Researcher: A glutamate on a helix of the target, a DRBM domain-containing protein from Terriglobia, lies beside a hydrophobic patch and an exposed strand. How does a nanobody meet that surface?

The target sequence is MFRALSGFKAQCDDLSLMVVSEFDEWRVIVHGPGVLLQGSRQYGQAKAKDHALLMAKTYLEEVKGKGPQELPEPDWQPTGPEDWLVWKS

The starting nanobody is EVQLQESGGGLVQAGGSLRLSCAASGSIRNFYKLGWYRQAPGKQREVVAVIHKKLFTLYVDSVKGRFTISRDNAKNTVYLQMNSLKPEDTAVYYCNVRFSSNADDQEWGKGTLVTVSS

Predicted complex (target, then binder):
């Protein structure tokens, strides 16, 4: 029996955000052009989403030259099987 | 008021390595964000590497795998290890420490020149 990883994904500017539950931790994956963003382990879904948004905020400030700004909560969507396959590969 | 002083810049051949240091005159243990920026002649200052207090890092792609940012709280020092240097890395390198979410609560160093010859 296959078990899909539990997670959420969203878009923010030209960033792709994903938070994925893996065993007893949450992985935070942020992909963006022109930078390498390396997040850290989180131990909760809400904390993982907050971490992803803070990484996005930092990217906008440092790379896009935008001033400090409040990011609205993005439209988090559950991950699907296609997302699970990309994550595993 | 914390003051920052960079050191470790100089002339190096392509492929070489340098380690930049940024000595703070006070504690940086409670930083919000700290990092290295560079400005090449005739260009705008750009981010090189940043550490956020929530322990994530950002690097510009052009230094991926070659540069490593780090800090030593006991010495109040931020480092940038630069390996496999290229002529396009030639710039004045500045360190910056931000102490709170308030952007006015930050300090800049005076810069250190790195020149990479081909």
């Amino acid at each position: 029996m296959f078990r899909a990883l539990s997670g959420f994904k969203a878009q923010c500017d030209d960033l792709s955000l994903m938070v994925v539950s893996e065993f007893d931790e949450w992985r935070v994956i942020v992909h963006g052009p022109g930078v390498l963003l390396q997040g850290s382990r989180q131990y909760g879904q809400a904390k993982a989403k907050d971490h992803a948004l803070l990484m996005a905020k930092t990217y906008l400030e440092e790379v896009k030259g935008k001033g400090p700004q409040e990011l609205p909560e993005p439209d988090w969507q559950p991950t699907g099987p296609e997302d699970w396959l990309v994550w595993k590969s | 008021e914390v003051q920052l002083q960079e050191s470790g810049g100089g002339l190096v051949q392509a492929g070489g390595s340098l380690r930049l240091s940024c000595a703070a005159s006070g504690s940086i243990r409670n930083f919000y964000k700290l990092g290295w920026y560079r400005q090449a002649p005739g260009k705008q200052r750009e981010v090189v590497a940043v550490i956020h207090k929530k322990l994530f890092t950002l690097y510009v792609d052009s230094v991926k795998g070659r540069f490593t940012i780090s800090r030593d709280n006991a010495k109040n020092t931020v480092y940038l290890q630069m390996n496999s240097l290229k002529p396009e890395d030639t710039a004045v390198y500045y360190c910056n420490v931000r102490f709170s979410s308030n952007a006015d609560d930050q300090e800049w160093g005076k810069g250190t020149l790195v020149t990479v010859s081909s």

Modeller: The binder's CDR2 pairs with the strand and covers the patch, while CDR1 and the framework meet that glutamate, E62. All structures and binding effects here are computed, not measured, and may be mistaken. Numbering runs sequentially along each chain, without an antibody scheme.

Researcher: Each round is compared with the incumbent, the best design so far. What about F56L? The binder's F56, in CDR2, rests against target H51, L54, M55 and T58.

Modeller: It is predicted to destabilize the complex greatly. No reliable pose emerges, but leucine may be too small to replace the ring against the helix.

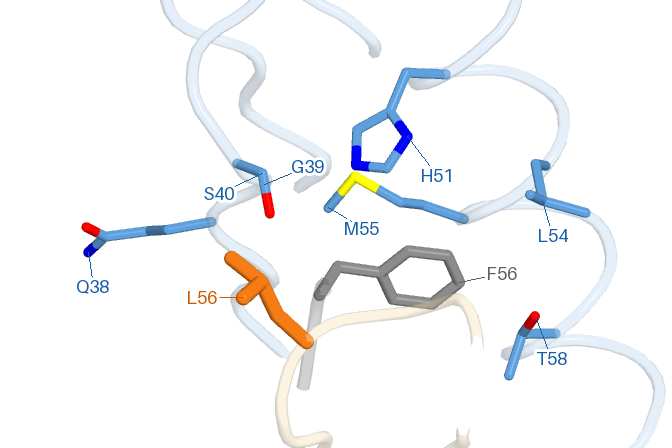
F56L, with the old side chain gray, the new one orange, and target residues including H51, M55 and T58 blue. In every panel, a dashed line is a polar contact in that particular model; some don't hold up in repeat predictions, and the text doesn't count them.

Researcher: And Y59A? The binder's Y59 lies against target L36, and their backbones share a hydrogen bond.

Modeller: Binding is predicted to be severely impaired, with no trustworthy pose. Alanine can still make backbone bonds, so the loss probably reflects the ring's packing or its support of the binder's strand.

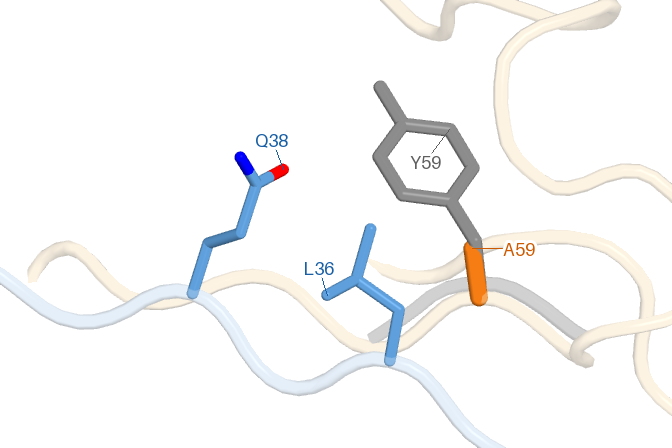
Y59A beside target L36 and Q38.

Researcher: What about K54G with L55G? In CDR2, K54 leans on target L54, while L55 grazes target Q38, G39 and S40.

Modeller: Together they are predicted to impair binding. The glycines make backbone hydrogen bonds to target H51 and S40 respectively. Lost packing or a floppier loop may outweigh those bonds, though neither mutation is isolated.

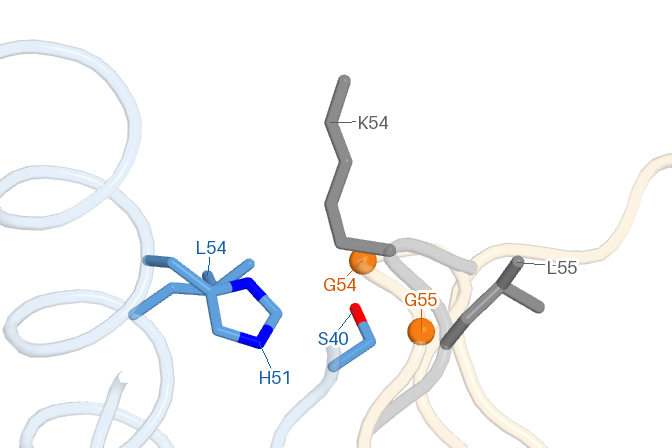
K54G and L55G with target S40, H51 and L54.

Researcher: How does F56K fare, replacing the binder's ring against target H51, L54, M55 and T58?

Modeller: The prediction is a strongly destabilized complex, without a dependable pose. Burying a charge on this largely nonpolar surface is probably costly.

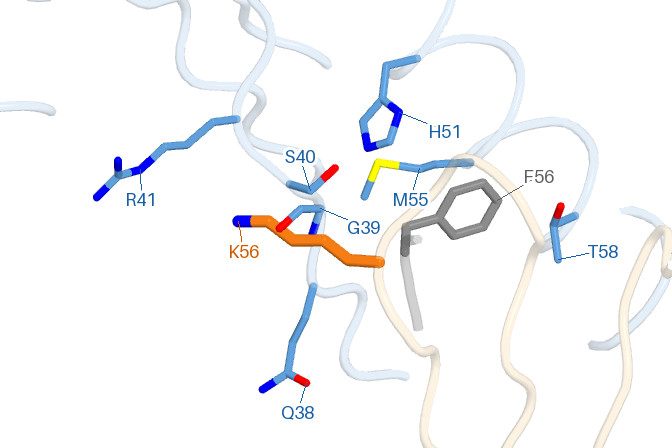
F56K laid onto the earlier pose, near target H51, M55 and T58.

Researcher: In CDR1, K33 forms salt bridges with target E61 and E62. What does K33R do?

Modeller: It is predicted to impair binding. Arginine keeps both bridges and packs against E62, and binder L55 and K64 gain hydrogen bonds. However, binder T57 and Y59 lose their backbone bonds to target Q38 and L36, suggesting that accommodating arginine disturbs the strand pairing.

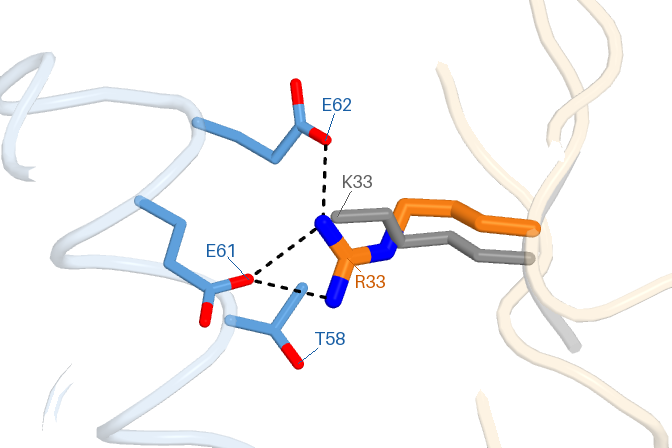
K33R with target T58, E61 and E62.

Researcher: What about Y32K with L55H? The binder's Y32, in CDR1, has no persistent target contact, and its L55 skims target Q38, G39 and S40.

Modeller: The pair is predicted to stabilize the complex, and both enter the incumbent. Binder H55 makes a backbone hydrogen bond to target S40, while K32 finds no lasting partner. These contacts explain little, and neither mutation can take the credit alone.

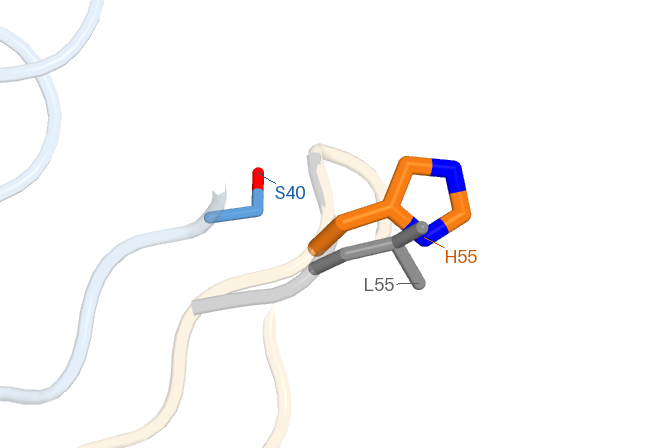
L55H beside target S40.

Researcher: And A103R, at a CDR3 alanine that makes no regular contact with the target?

Modeller: That is predicted to destabilize the complex. Arginine only brushes target G65, K66, G67 and P68, perhaps gaining too little to offset bringing its charge near a lysine.

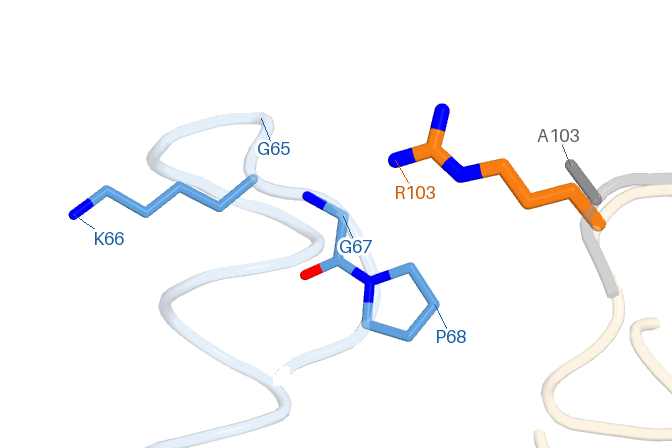
A103R near target G65, K66, G67 and P68.

Researcher: What happens with H55G and L58F? The binder's H55 has its backbone bond to target S40, and L58, also in CDR2, now touches target L37 and T58.

Modeller: They are predicted to impair binding severely, and no pose is convincing. The ring may crowd the interface, glycine may loosen the loop, or both.

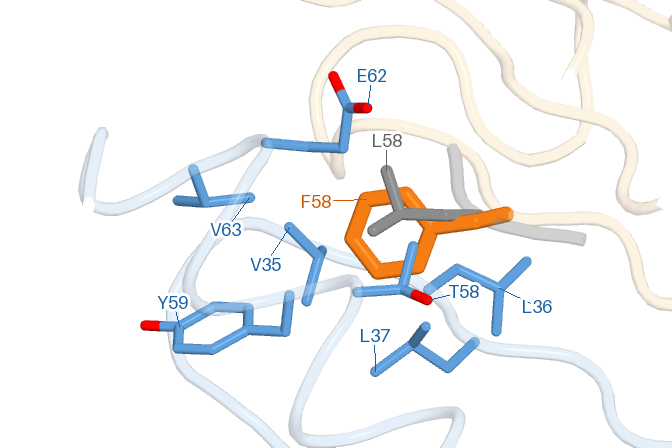
L58F laid onto the earlier pose, among target V35, L37, T58 and Y59.

Researcher: What about K33F, at the binder lysine that pairs with target E61 and E62?

Modeller: Binding is predicted to improve, and F33 joins the incumbent. Its ring lies against target E62 and V63. Binder K32 now forms a salt bridge with E62, binder H52 meets target T58, and framework Y37 and V47 leave E62. The likely gain is nonpolar packing, with the neighbouring lysine taking over the charge pairing.

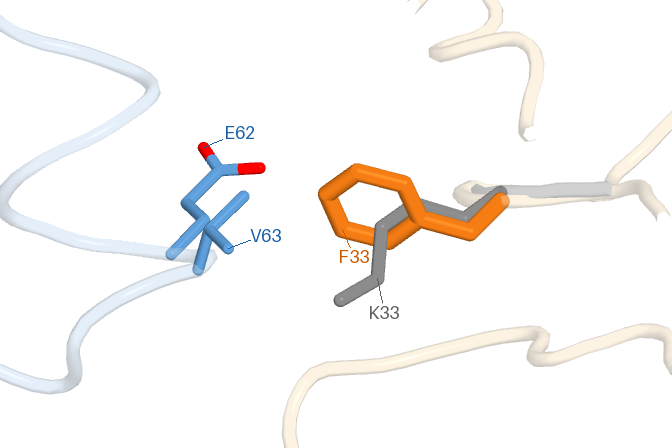
K33F by target E62 and V63, with the old binder laid onto the new pose.

Researcher: The binder's L58 now sits against target V35, L37 and Y59. How does L58V fare?

Modeller: It is predicted to destabilize the complex. Valine keeps V35 and L37 but loses the target's Y59, apparently being too short to reach from strand to helix.

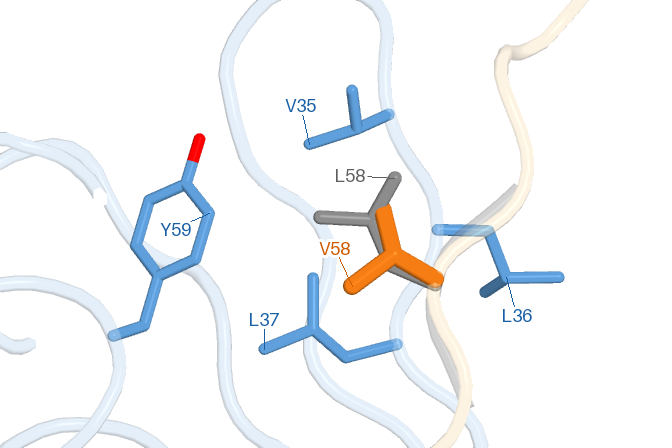
L58V with target V35, L36, L37 and Y59.

Researcher: And H55R with Y59D? In this incumbent, binder H55 has a backbone bond to target H51 and touches L54 and T58. Binder Y59 pairs with the backbone of target L36 and rests on Q38.

Modeller: The combination is predicted to impair binding. Arginine retains histidine's contacts, and aspartate keeps the backbone bond but loses the Q38 packing. Binder H52 also loses a hydrogen bond to target E62. Removing the tyrosine ring could be responsible, but so could either new charge.

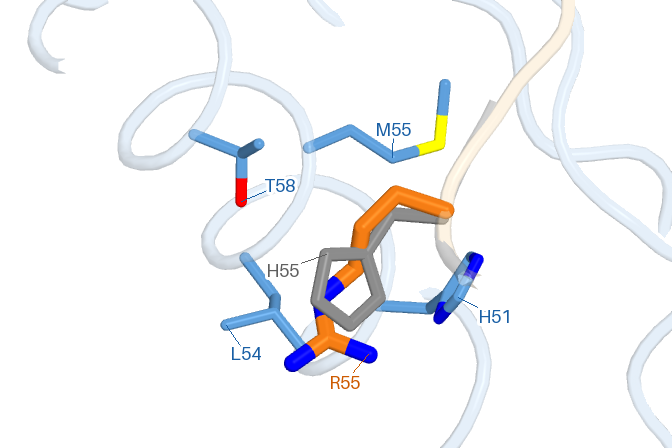
H55R against target H51, L54, M55 and T58.

Researcher: What about K32Y with A103P? Binder K32 packs against target E62 and forms a salt bridge with it, while binder A103 has no consistent partner.

Modeller: These are predicted to destabilize the complex. Tyrosine still touches E62 but offers a hydrogen bond in place of the salt bridge, and proline stays unengaged. The lost charge pairing is a plausible cause, although proline could also distort CDR3.

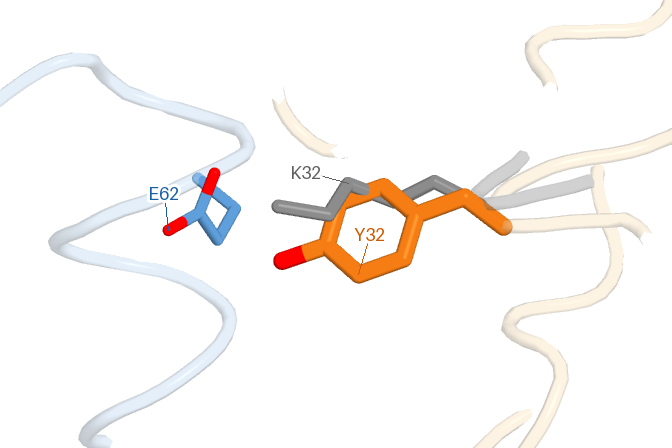
K32Y beside target E62.

Researcher: What does H55L do? It restores the binder's original leucine where histidine meets target H51, L54 and T58.

Modeller: It is predicted to improve binding, so L55 is carried forward. Leucine keeps those contacts and adds packing against H51. Binder S101 gains a hydrogen bond to target E62, while binder H52 leaves target T58 and E62, and binder F56 leaves target Y59. A nonpolar side chain probably suits this position now that it faces the helix. The earlier gain may therefore have come from Y32K, or histidine may have suited only the earlier pose.

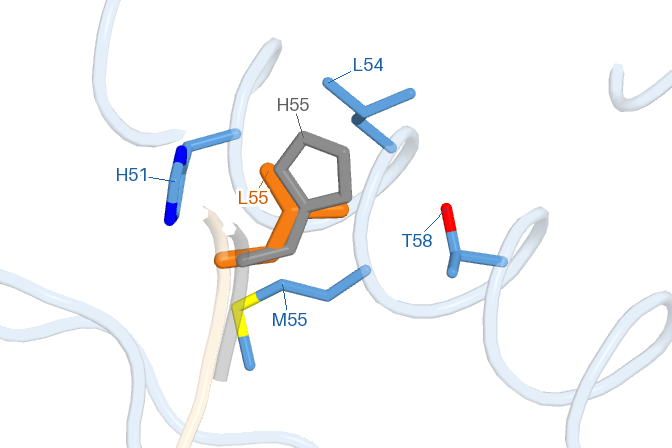
H55L against target H51, L54, M55 and T58.

Researcher: And L58W, at the binder leucine nestled among target V35, L37 and Y59?

Modeller: The complex is predicted to be greatly destabilized, with no credible pose. Tryptophan is probably too bulky, which fits the round containing L58F. Given the valine result, this space seems sized for leucine.

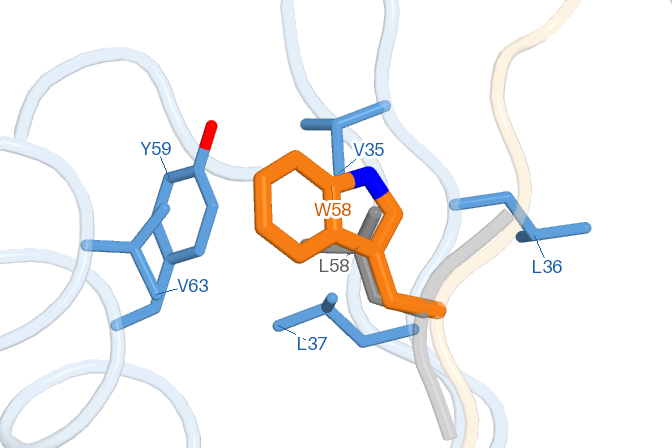
L58W among target V35, L37, Y59 and V63.

Researcher: How about K32T with F56W? Binder K32 has its salt bridge to target E62, and binder F56 now covers target L37, M55 and T58.

Modeller: Together they are predicted to impair binding sharply. Threonine hardly reaches E62, and binder R98 and S101 lose their hydrogen bonds to it. Tryptophan contacts target L37, M55 and V63 and hydrogen bonds to T58. The weakened network around E62, the larger ring, or both may be responsible.

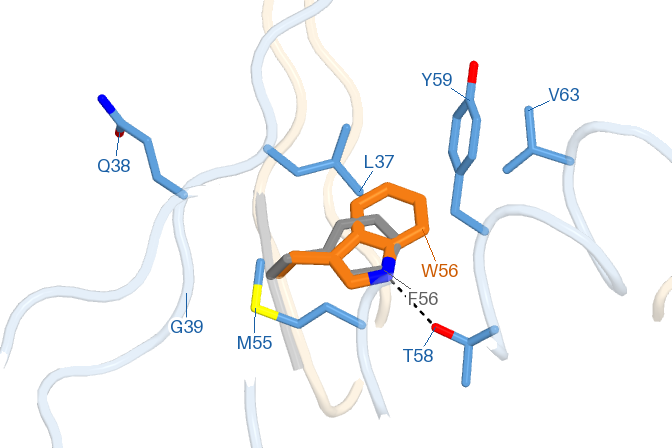
F56W with target L37, M55, T58 and V63.

Researcher: What about L55K? The binder's L55 lies against target H51, L54 and T58, with a backbone bond to H51.

Modeller: It is predicted to destabilize the complex greatly. Lysine keeps the backbone bond and the L54 and T58 contacts but loses the packing against H51. Binder S101 loses its bond to target E62, while binder H52 regains target T58. Partly burying a charge may be the cost, since these modest contact changes hardly explain so large an effect.

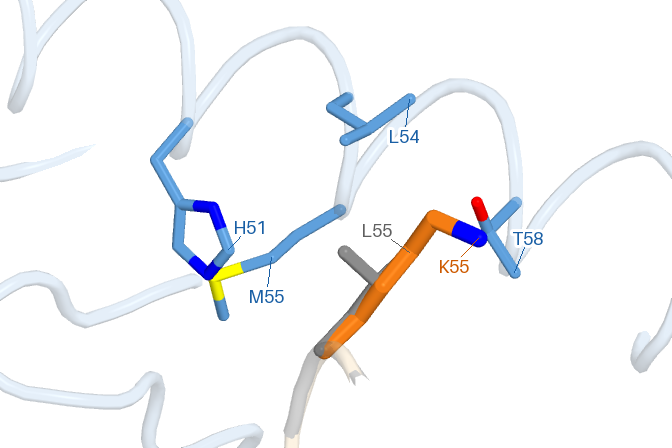
L55K against target H51, L54, M55 and T58.

Researcher: Which design comes out best overall?

Modeller: The incumbent carrying Y32K and K33F, with position 55 back at leucine. It is predicted to improve binding greatly over the start, and its interface is modelled with confidence.

Its sequence is EVQLQESGGGLVQAGGSLRLSCAASGSIRNFKFLGWYRQAPGKQREVVAVIHKKLFTLYVDSVKGRFTISRDNAKNTVYLQMNSLKPEDTAVYYCNVRFSSNADDQEWGKGTLVTVSS

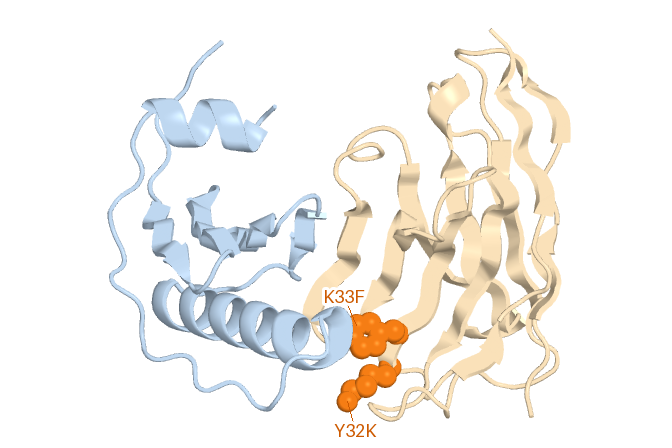
The final complex, with the target pale blue, the binder pale orange, and the side chains from Y32K and K33F as orange spheres.

Researcher: So what does this target want from a binder?

Modeller: The predictions favor a binder that pairs with the exposed strand, with backbone bonds from its T57, Y59 and D61 to target Q38, L36 and G34. They also favor keeping the tyrosine ring at binder position 59. Alongside, CDR2 needs closely fitted nonpolar side chains: leucine at 55 against the helix, with phenylalanine at 56 and leucine at 58 between helix and strand.

Around target E62, they favor lysine at binder position 32 for the salt bridge and phenylalanine at 33 for packing, supported by hydrogen bonds from R98 and S101 in CDR3.

They disfavor lysine at binder positions 55 and 56, shrinking 56 or 59, resizing 58, and arginine at 33 or 103. Glycines in the CDR2 turn also look unfavorable, though they appear only in combined mutations. An added hydrogen bond seems to be worth little when it comes at the expense of packing or strand pairing.